The target is a bHLH domain-containing protein from Pentapetalae: MSSRRSRSRQSGASAEITDAQITDLVSKLQQLIPELRARRSDKVSSAKVLQETCNYIKNLHREVDDLSDRLSELLANTDSNSAQAAIIRSLLM

The starting design is a 91-residue minibinder: MSIKEYKRELKKIIRKLERLAYNRKEISKDFKELVKGLKEEYSEEERKEMIDKQQKILKDIYKRAKIVKKEFKELLEEAEELEEALEEENN

Predicted complex (target, then binder):
């Protein structure tokens, strides 16, 4: 009759503990993502959290990929004969 | 994917994302400092110190940018794989 009861009970207890750990980990991800941290986080699904994590990673990469363009724009907006422009040129070489 | 494996992947993503976000934040701070220094006027006597300071800022930006670029692809792949695994479970 209840030959599966002990395994089911132990599995249920393990699943509950694991679920609590997963909930905590998802909450930590939400706090790392600015878009989700500013909103009501308790209404965001795990799937949405992971989707926004991927978007945030892409944004971080894009910001870093643009570093050389940003430095070149800074040089172009500085007086070409100024001490500041000379410093930038020496550092980029 | 097992619950144990899912937890492990979440922990890895969190740690790597914390490192990437920290490095991006520091890059932003260093870039602002670089821009601030470029807007100031310096005497001939101050120029050497200013050059040394700006060189350090650029080297720090470059170092952190290498970290972000090196780890970006792996982290994105891990996060996308976990997202896909969750989507399949919901179908």
């Amino acid at each position: 009759m209840s030959s599966r009861r002990s395994r089911s009970r132990q599995s249920g207890a393990s699943a509950e503990i694991t679920d609590a750990q997963i909930t905590d980990l998802v909450s930590k991800l939400q706090q790392l993502i600015p878009e989700l941290r500013a909103r009501r986080s308790d209404k965001v699904s795990s799937a949405k959290v992971l989707q926004e994590t991927c978007n945030y990673i892409k944004n971080l990469h894009r910001e870093v990929d643009d570093l050389s363009d940003r430095l070149s724009e800074l040089l172009a907006n500085t007086d070409s004969n100024s001490a500041q422009a000379a410093i930038i040129r020496s550092l980029l070489m | 994917m097992s619950i144990k494996e899912y937890k492990r992947e979440l922990k890895k993503i969190i740690r790597k994302l914390e490192r990437l976000a920290y490095n991006r934040k520091e890059i932003s701070k260093d870039f602002k400092e670089l821009v601030k220094g470029l807007k100031e006027e310096y005497s001939e006597e101050e120029r050497k110190e200013m050059i040394d300071k700006q060189q350090k800022i650029l080297k720090d930006i470059y170092k952190r940018a290498k970290i972000v670029k090196k780890e970006f692809k792996e982290l994105l792949e891990e996060a996308e794989e976990l997202e896909e695994a969750l989507e399949e479970e919901n179908n």

The binder's two helices lie along a largely hydrophobic surface on the target's helices, including target I22, L25 and L32 and a long stripe through L50, I57, L60, V64, L67 and L71. All structures and binding effects here are computed, and none has been measured.

## Candidate 1

Binder I3 grazes target I22, and binder E83 rests on target Q51. How does I3K+E83L affect binding?

Predicted binding improves greatly, making this the current lead. K3 packs against target I22 and forms a salt bridge with D19, while L83 covers target A47, L50 and Q51. The charge pair and the added hydrophobic burial may both help.

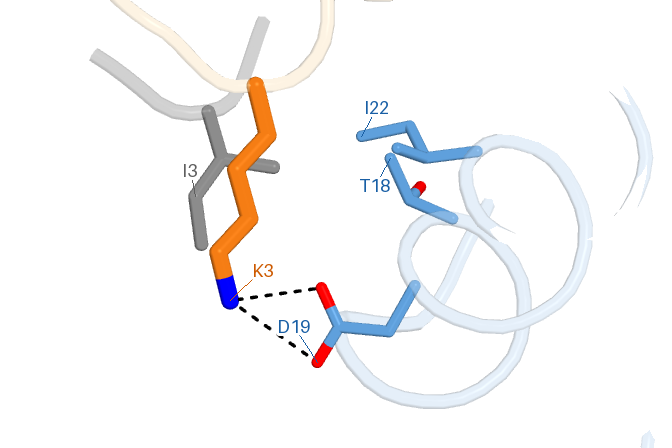
I3K beside target T18, D19 and I22, with the old side chain gray, the new one orange and target residues blue. The close-ups each come from a single predicted structure, whose polar contacts are dashed; a bond that most other predictions lack is treated as absent in the text.

## Candidate 2

Binder R47 brushes target N81 and A83, while binder Q55 and E80 meet target I87 and C54, respectively. Does R47E+Q55I+E80S make a weaker binder?

Yes, it is predicted to be weaker and is dropped. I55 keeps target I87, but E47 loses contact and S80 scarcely reaches target C54. These thinner contacts may explain the decline.

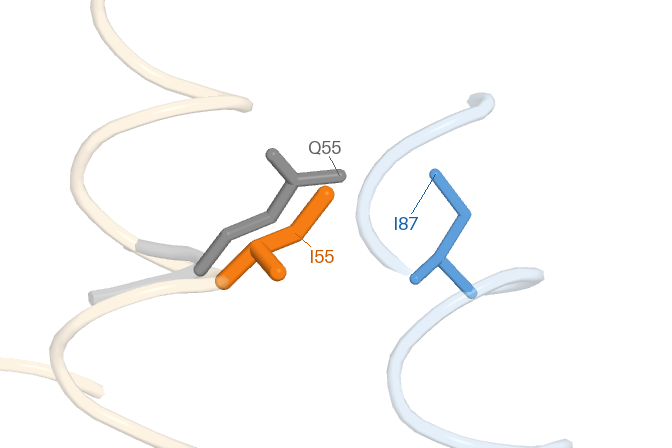
Q55I beside target I87.

## Candidate 3

Binder R24 pairs with target E63, binder V68 touches target V64, and binder L83 covers target A47, L50 and Q51. Would R24K+V68Y+L83E loosen the binder's hold?

Yes, the modelled hold weakens, so the current lead stays. K24 preserves the salt bridge, and Y68 hydrogen-bonds to the backbone of target L60 and H61. Returning a charge beside target L50 is a plausible cost, though tyrosine's bulk could also matter.

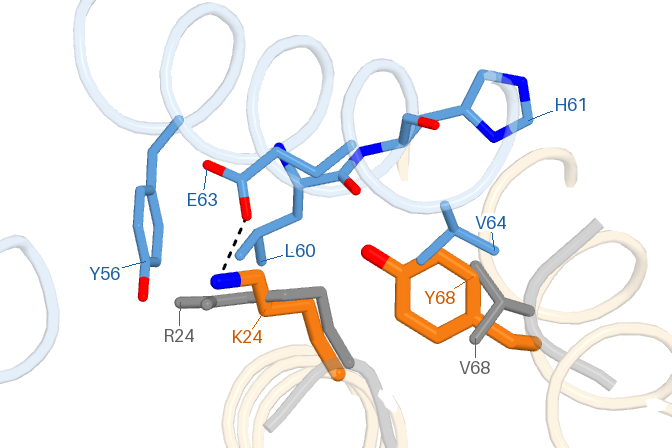
R24K+V68Y near target L60, H61, E63 and V64.

## Candidate 4

Binder L20 meets target L60, and binder F31 lies against target L67, R70 and L71. Would L20W+F31R bind better or worse than the current lead?

Far worse, by prediction, and it is discarded. W20 adds target V64, but R31 leaves its patch for target L91 and L92. Losing aromatic cover over target L67 and L71 probably hurts, although the substitutions are not separated.

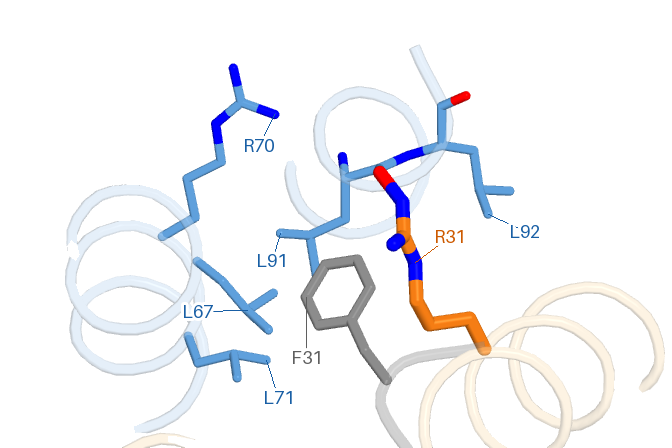
F31R with target L67, R70, L71, L91 and L92.

## Candidate 5

Binder E18 touches target L32, and binder L86 touches target S46 and A47. Is E18Q+L86A better, worse or a tie?

It is computed to be better and becomes the current lead. Q18 retains target L32, and A86 retains only target A47. Removing a charge beside leucine may help, as may a backbone hydrogen bond gained between binder L38 and target Q84.

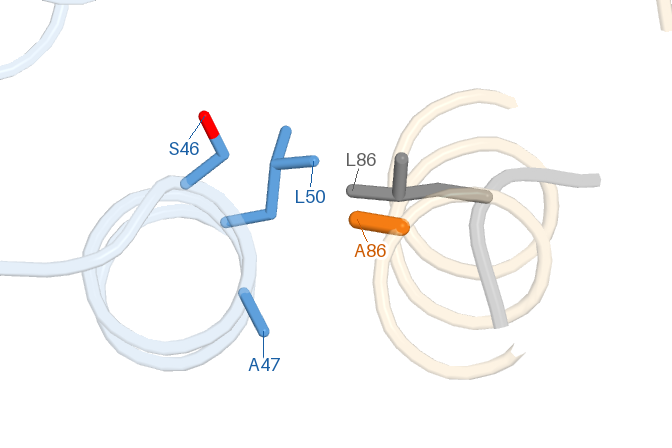
L86A near target S46, A47 and L50.

## Candidate 6

Binder L10 sits against target L25, and binder F31 against target L67, R70 and L71. Is L10I+F31Y deleterious to binding?

No, it is predicted to be neutral, and the current lead stands. Both replacements keep those partners, probably because they preserve aliphatic and aromatic character, respectively.

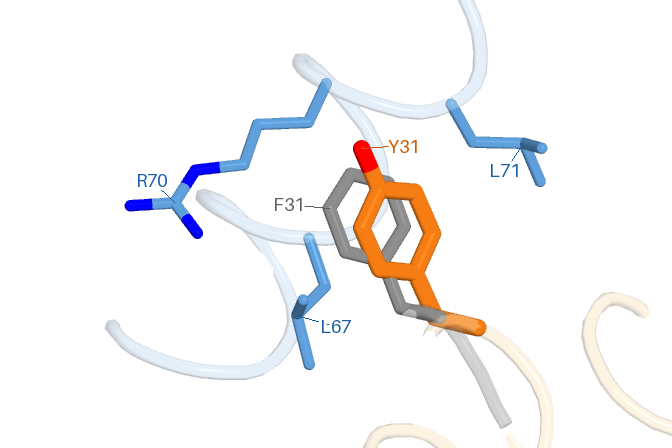
F31Y beside target L67, R70 and L71.

## Candidate 7

Binder S28 skims target L67, binder V68 meets target V64, and binder L83 covers target A47, L50 and Q51. What does S28A+V68Y+L83E do to binding?

It greatly impairs predicted binding and is dropped. A28 makes no lasting contact, Y68 again bonds to the target backbone, and E83 loses target A47. V68Y+L83E also appears in candidate 3, casting suspicion on the pair without singling out either.

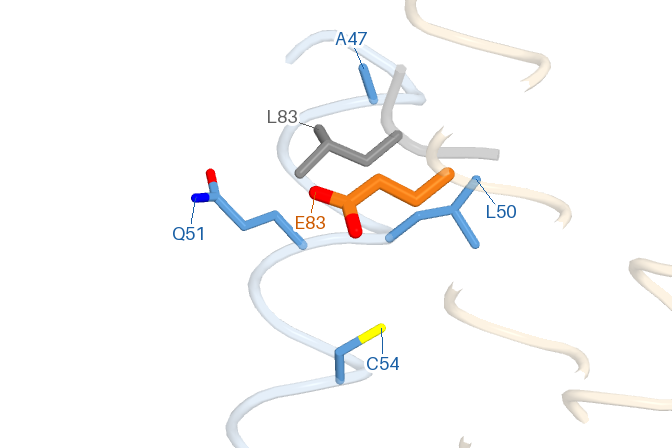
L83E near target A47, L50, Q51 and C54.

## Candidate 8

Binder K7 hydrogen-bonds to target Q21 and touches I22 and L25. Binder N23 has no steady partner, and binder R24 pairs with target E63. Does K7A+N23E+R24K weaken binding?

No, predicted binding strengthens, giving a new current lead. A7 meets target I17, E23 stays free, and K24 keeps the salt bridge. The binder shifts, with its Y6 and Q55 gaining hydrogen bonds to target S46 and D79, respectively. A smaller residue 7 may permit this reseating.

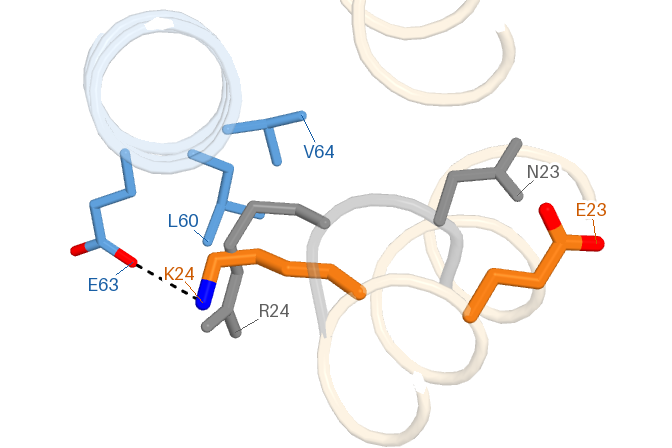
R24K+N23E with target L60, E63 and V64.

## Candidate 9

Neither Y42, in the binder's loop, nor E87, on its second helix, steadily touches the target. Would Y42I+E87T compromise the hold?

Probably not: the computed hold is about the same, and neither substitution is kept. I42 remains free and T87 only grazes target A47, suggesting that both positions are peripheral.

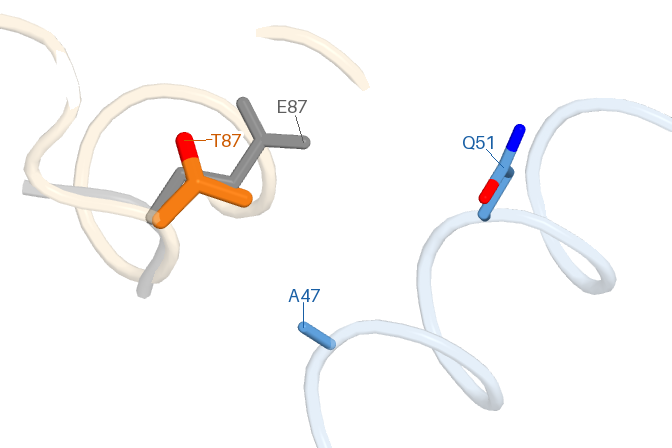
E87T near target A47 and Q51.

## Candidate 10

Binder Q55 hydrogen-bonds to target T78 and D79, and binder F72 covers target L60, H61 and V64. Would Q55D+F72I bind better or worse?

Neither: predicted binding is similar, and the current lead stays. D55 loses the hydrogen bonds, which therefore seem dispensable. I72 still covers target L60 and H61, apparently supplying enough hydrophobic surface without a ring.

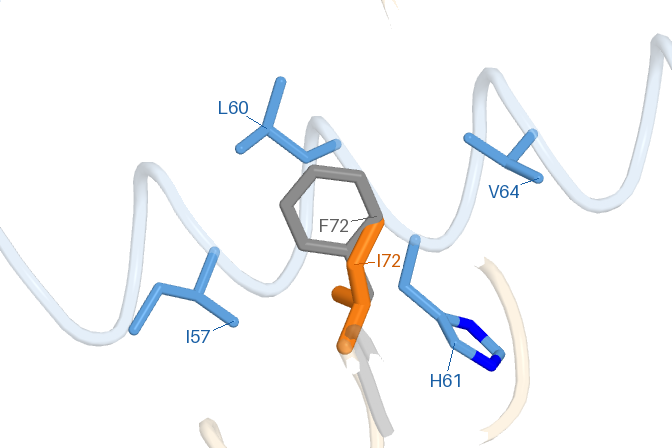
F72I with target I57, L60, H61 and V64.

## Candidate 11

Binder L38 rests on target I88, and binder L83 on target A47, L50 and Q51. Does L38Q+L83M come out better, worse or tied?

The prediction is a tie, so neither is adopted. Q38 only brushes target N81, A85 and R89. M83 keeps target L50 and Q51, suggesting that nonpolar packing there matters more than reaching A47.

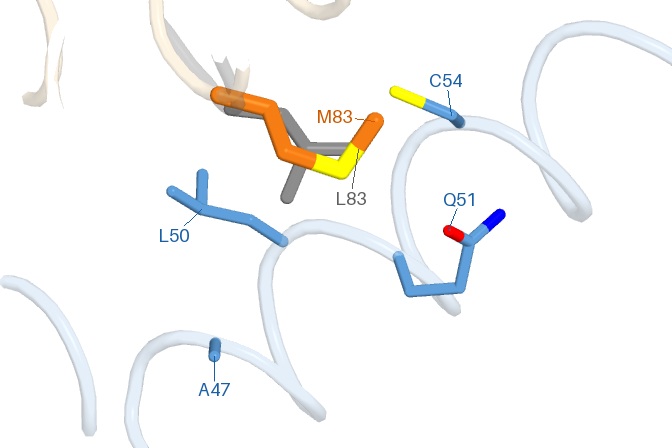
L83M near target A47, L50, Q51 and C54.

## Candidate 12

Binder I13 lightly touches target L29 and T53, and binder F72 covers target L60, H61 and V64. Is I13P+F72L harmful to binding?

Yes, the predicted harm is large, and it is discarded. P13 loses contact, while L72 keeps the same partners as the tolerated isoleucine. Proline is thus the likelier cause, since it interrupts backbone hydrogen bonding in the binder's first helix.

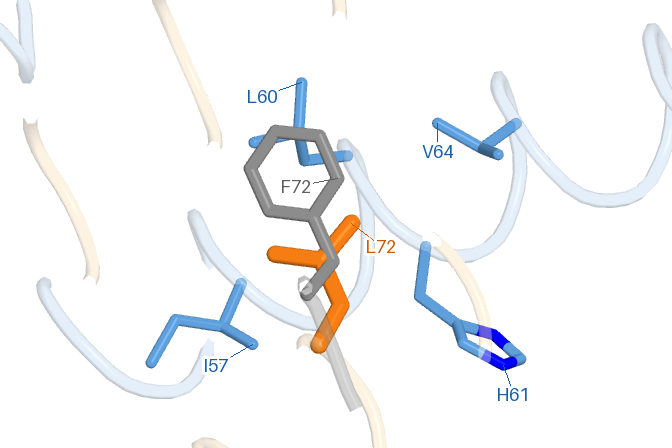
F72L with target I57, L60, H61 and V64.

## Candidate 13

Binder K66 grazes target S68, and binder K69 forms a salt bridge with target D65. How does binding respond to K66Y+K69E?

Computed binding is essentially unchanged, and the current lead stands. Y66 remains marginal. E69 puts a like charge near target D65 but hydrogen-bonds to target H61, which may compensate.

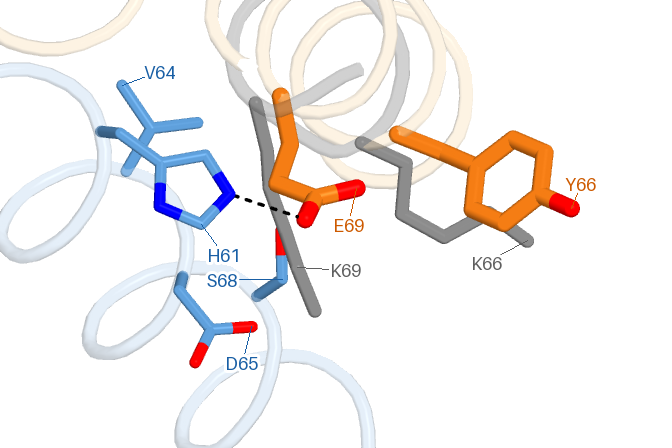
K69E+K66Y near target H61, V64, D65 and S68.

## Candidate 14

Binder K4 touches target I17, and binder L58 nestles against target L71, L74 and L75. Does K4R+L58Q make a weaker binder?

No, expected binding is about the same, and neither is retained. R4 keeps target I17, whereas Q58 disengages from the leucines. The contacts do not explain why that costs so little.

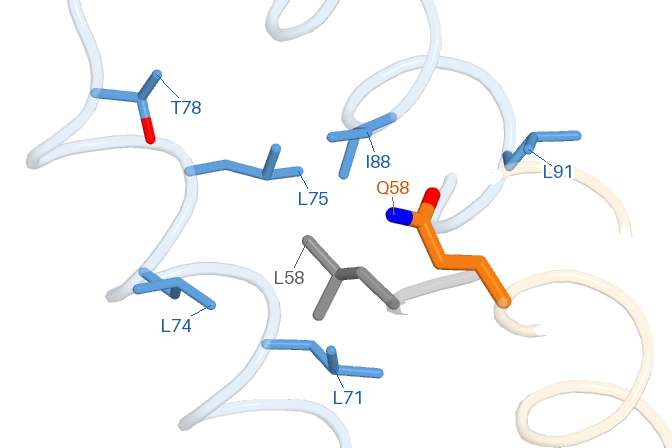
L58Q with target L71, L74, L75 and their neighbours.

## Candidate 15

Binder L17 lies against target L32 and Y56, binder L75 meets target I57, and binder E87 is free. Would L17D+L75A+E87K undermine the hold?

Yes, the modelled hold is far weaker, and the candidate is dropped. D17 keeps the same neighbours, A75 hardly reaches target I57, and K87 stays free. A carboxylate in nonpolar surroundings and reduced packing at binder position 75 are both plausible causes.

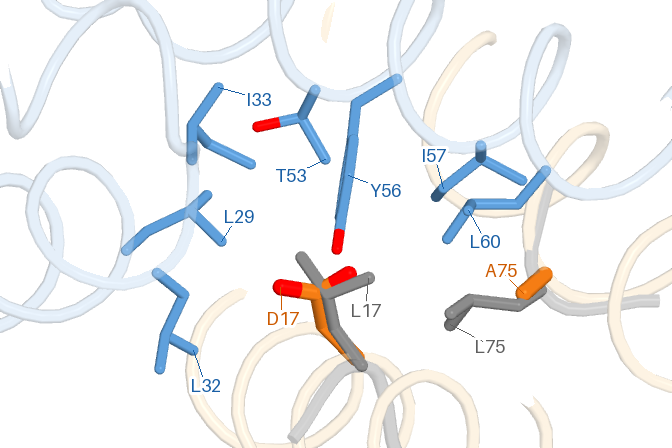
L17D+L75A with target residues including L32, Y56 and I57.

## Candidate 16

Binder I14 contacts target L25, K28 and L29, and binder K73 skims target H61. Would I14A+K73Q bind better or worse than the current lead?

About the same, by prediction, so it is not adopted. A14 only grazes target L29 and L32, and Q73 stays marginal. A new salt bridge between binder E80 and target K58 may offset the lost packing.

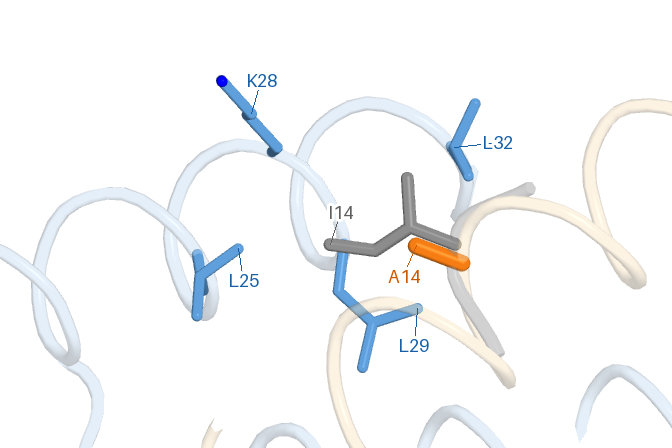
I14A near target L25, K28, L29 and L32.

## Candidate 17

Binder L17 touches target L32 and Y56, and binder Q18 also touches target L32. Is L17M+Q18I better, worse or a tie?

It is computed to be worse and is set aside. M17 meets target L29, T53, Y56 and I57, while I18 moves to target K28 and L29. Both leave target L32, and binder K3 loses its salt bridge, so the repacking may disturb the first helix's fit.

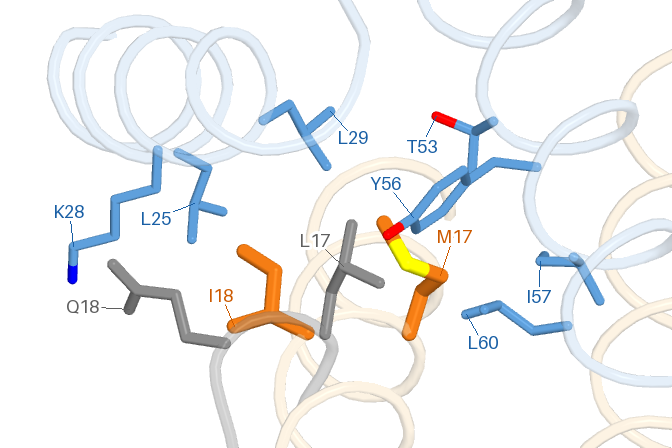
L17M+Q18I with target residues including K28, L29, T53, Y56 and I57.

## Candidate 18

Binder L10 and K11 both rest on target L25. Is L10M+K11L deleterious to binding?

Yes, predicted binding is far worse, and the current lead stays. L11 keeps target L25, but M10 turns to target L50. Binder K3 and Y6 lose target I22, and the salt bridge to target D19 disappears. Either substitution may unseat this end of the helix.

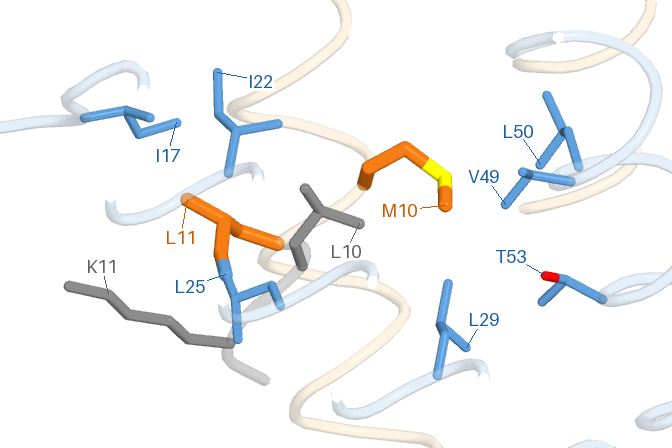
L10M+K11L with target residues including I22, L25 and L50.

## The resulting design

Candidate 8 is the best overall, carrying I3K+K7A+E18Q+N23E+R24K+E83L+L86A. Its interface is modelled with confidence, and it is predicted to bind far better than the start.

Its sequence is: MSKKEYARELKKIIRKLQRLAYEKKEISKDFKELVKGLKEEYSEEERKEMIDKQQKILKDIYKRAKIVKKEFKELLEEAEELLEAAEEENN

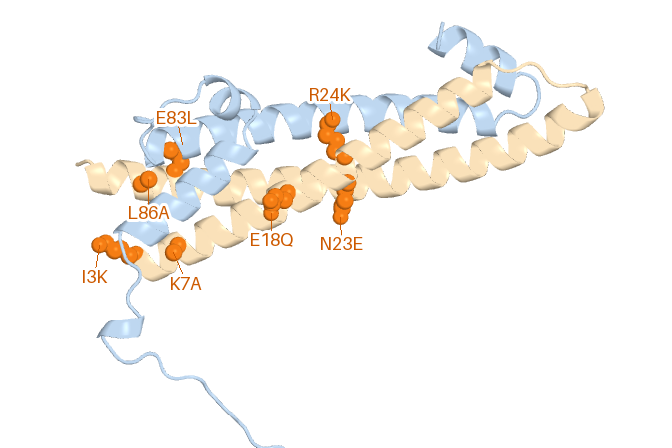
The final complex, with the target pale blue, the binder pale orange and side chains that differ from the start as orange spheres.

The predictions favor hydrophobic packing along the target's helices, flanked by charge pairs, though every substitution comes in company and individual roles are inferred. On the binder's first helix, that means leucine or isoleucine at 10 against target L25, leucine at 17 against target L32 and Y56, and an aromatic ring at 31 against target L67 and L71. Positive residues at 3 and 24 complement target D19 and E63, and a small residue at 7 and glutamine at 18 accompany gains.

On the second helix, the predictions favor leucine or methionine at 83 beside target L50, a sizeable hydrophobic residue at 72 against target L60 and H61, leucine at 75 against target I57, valine at 68 and alanine at 86. Binder positions 14, 38, 58 and 69 appear more forgiving than their contacts suggest. The predictions argue against charges at binder positions 17, 31 and 83, proline within the first helix, possibly tyrosine at 68, and repacking that draws the binder's N-terminal end away from target D19 and I22.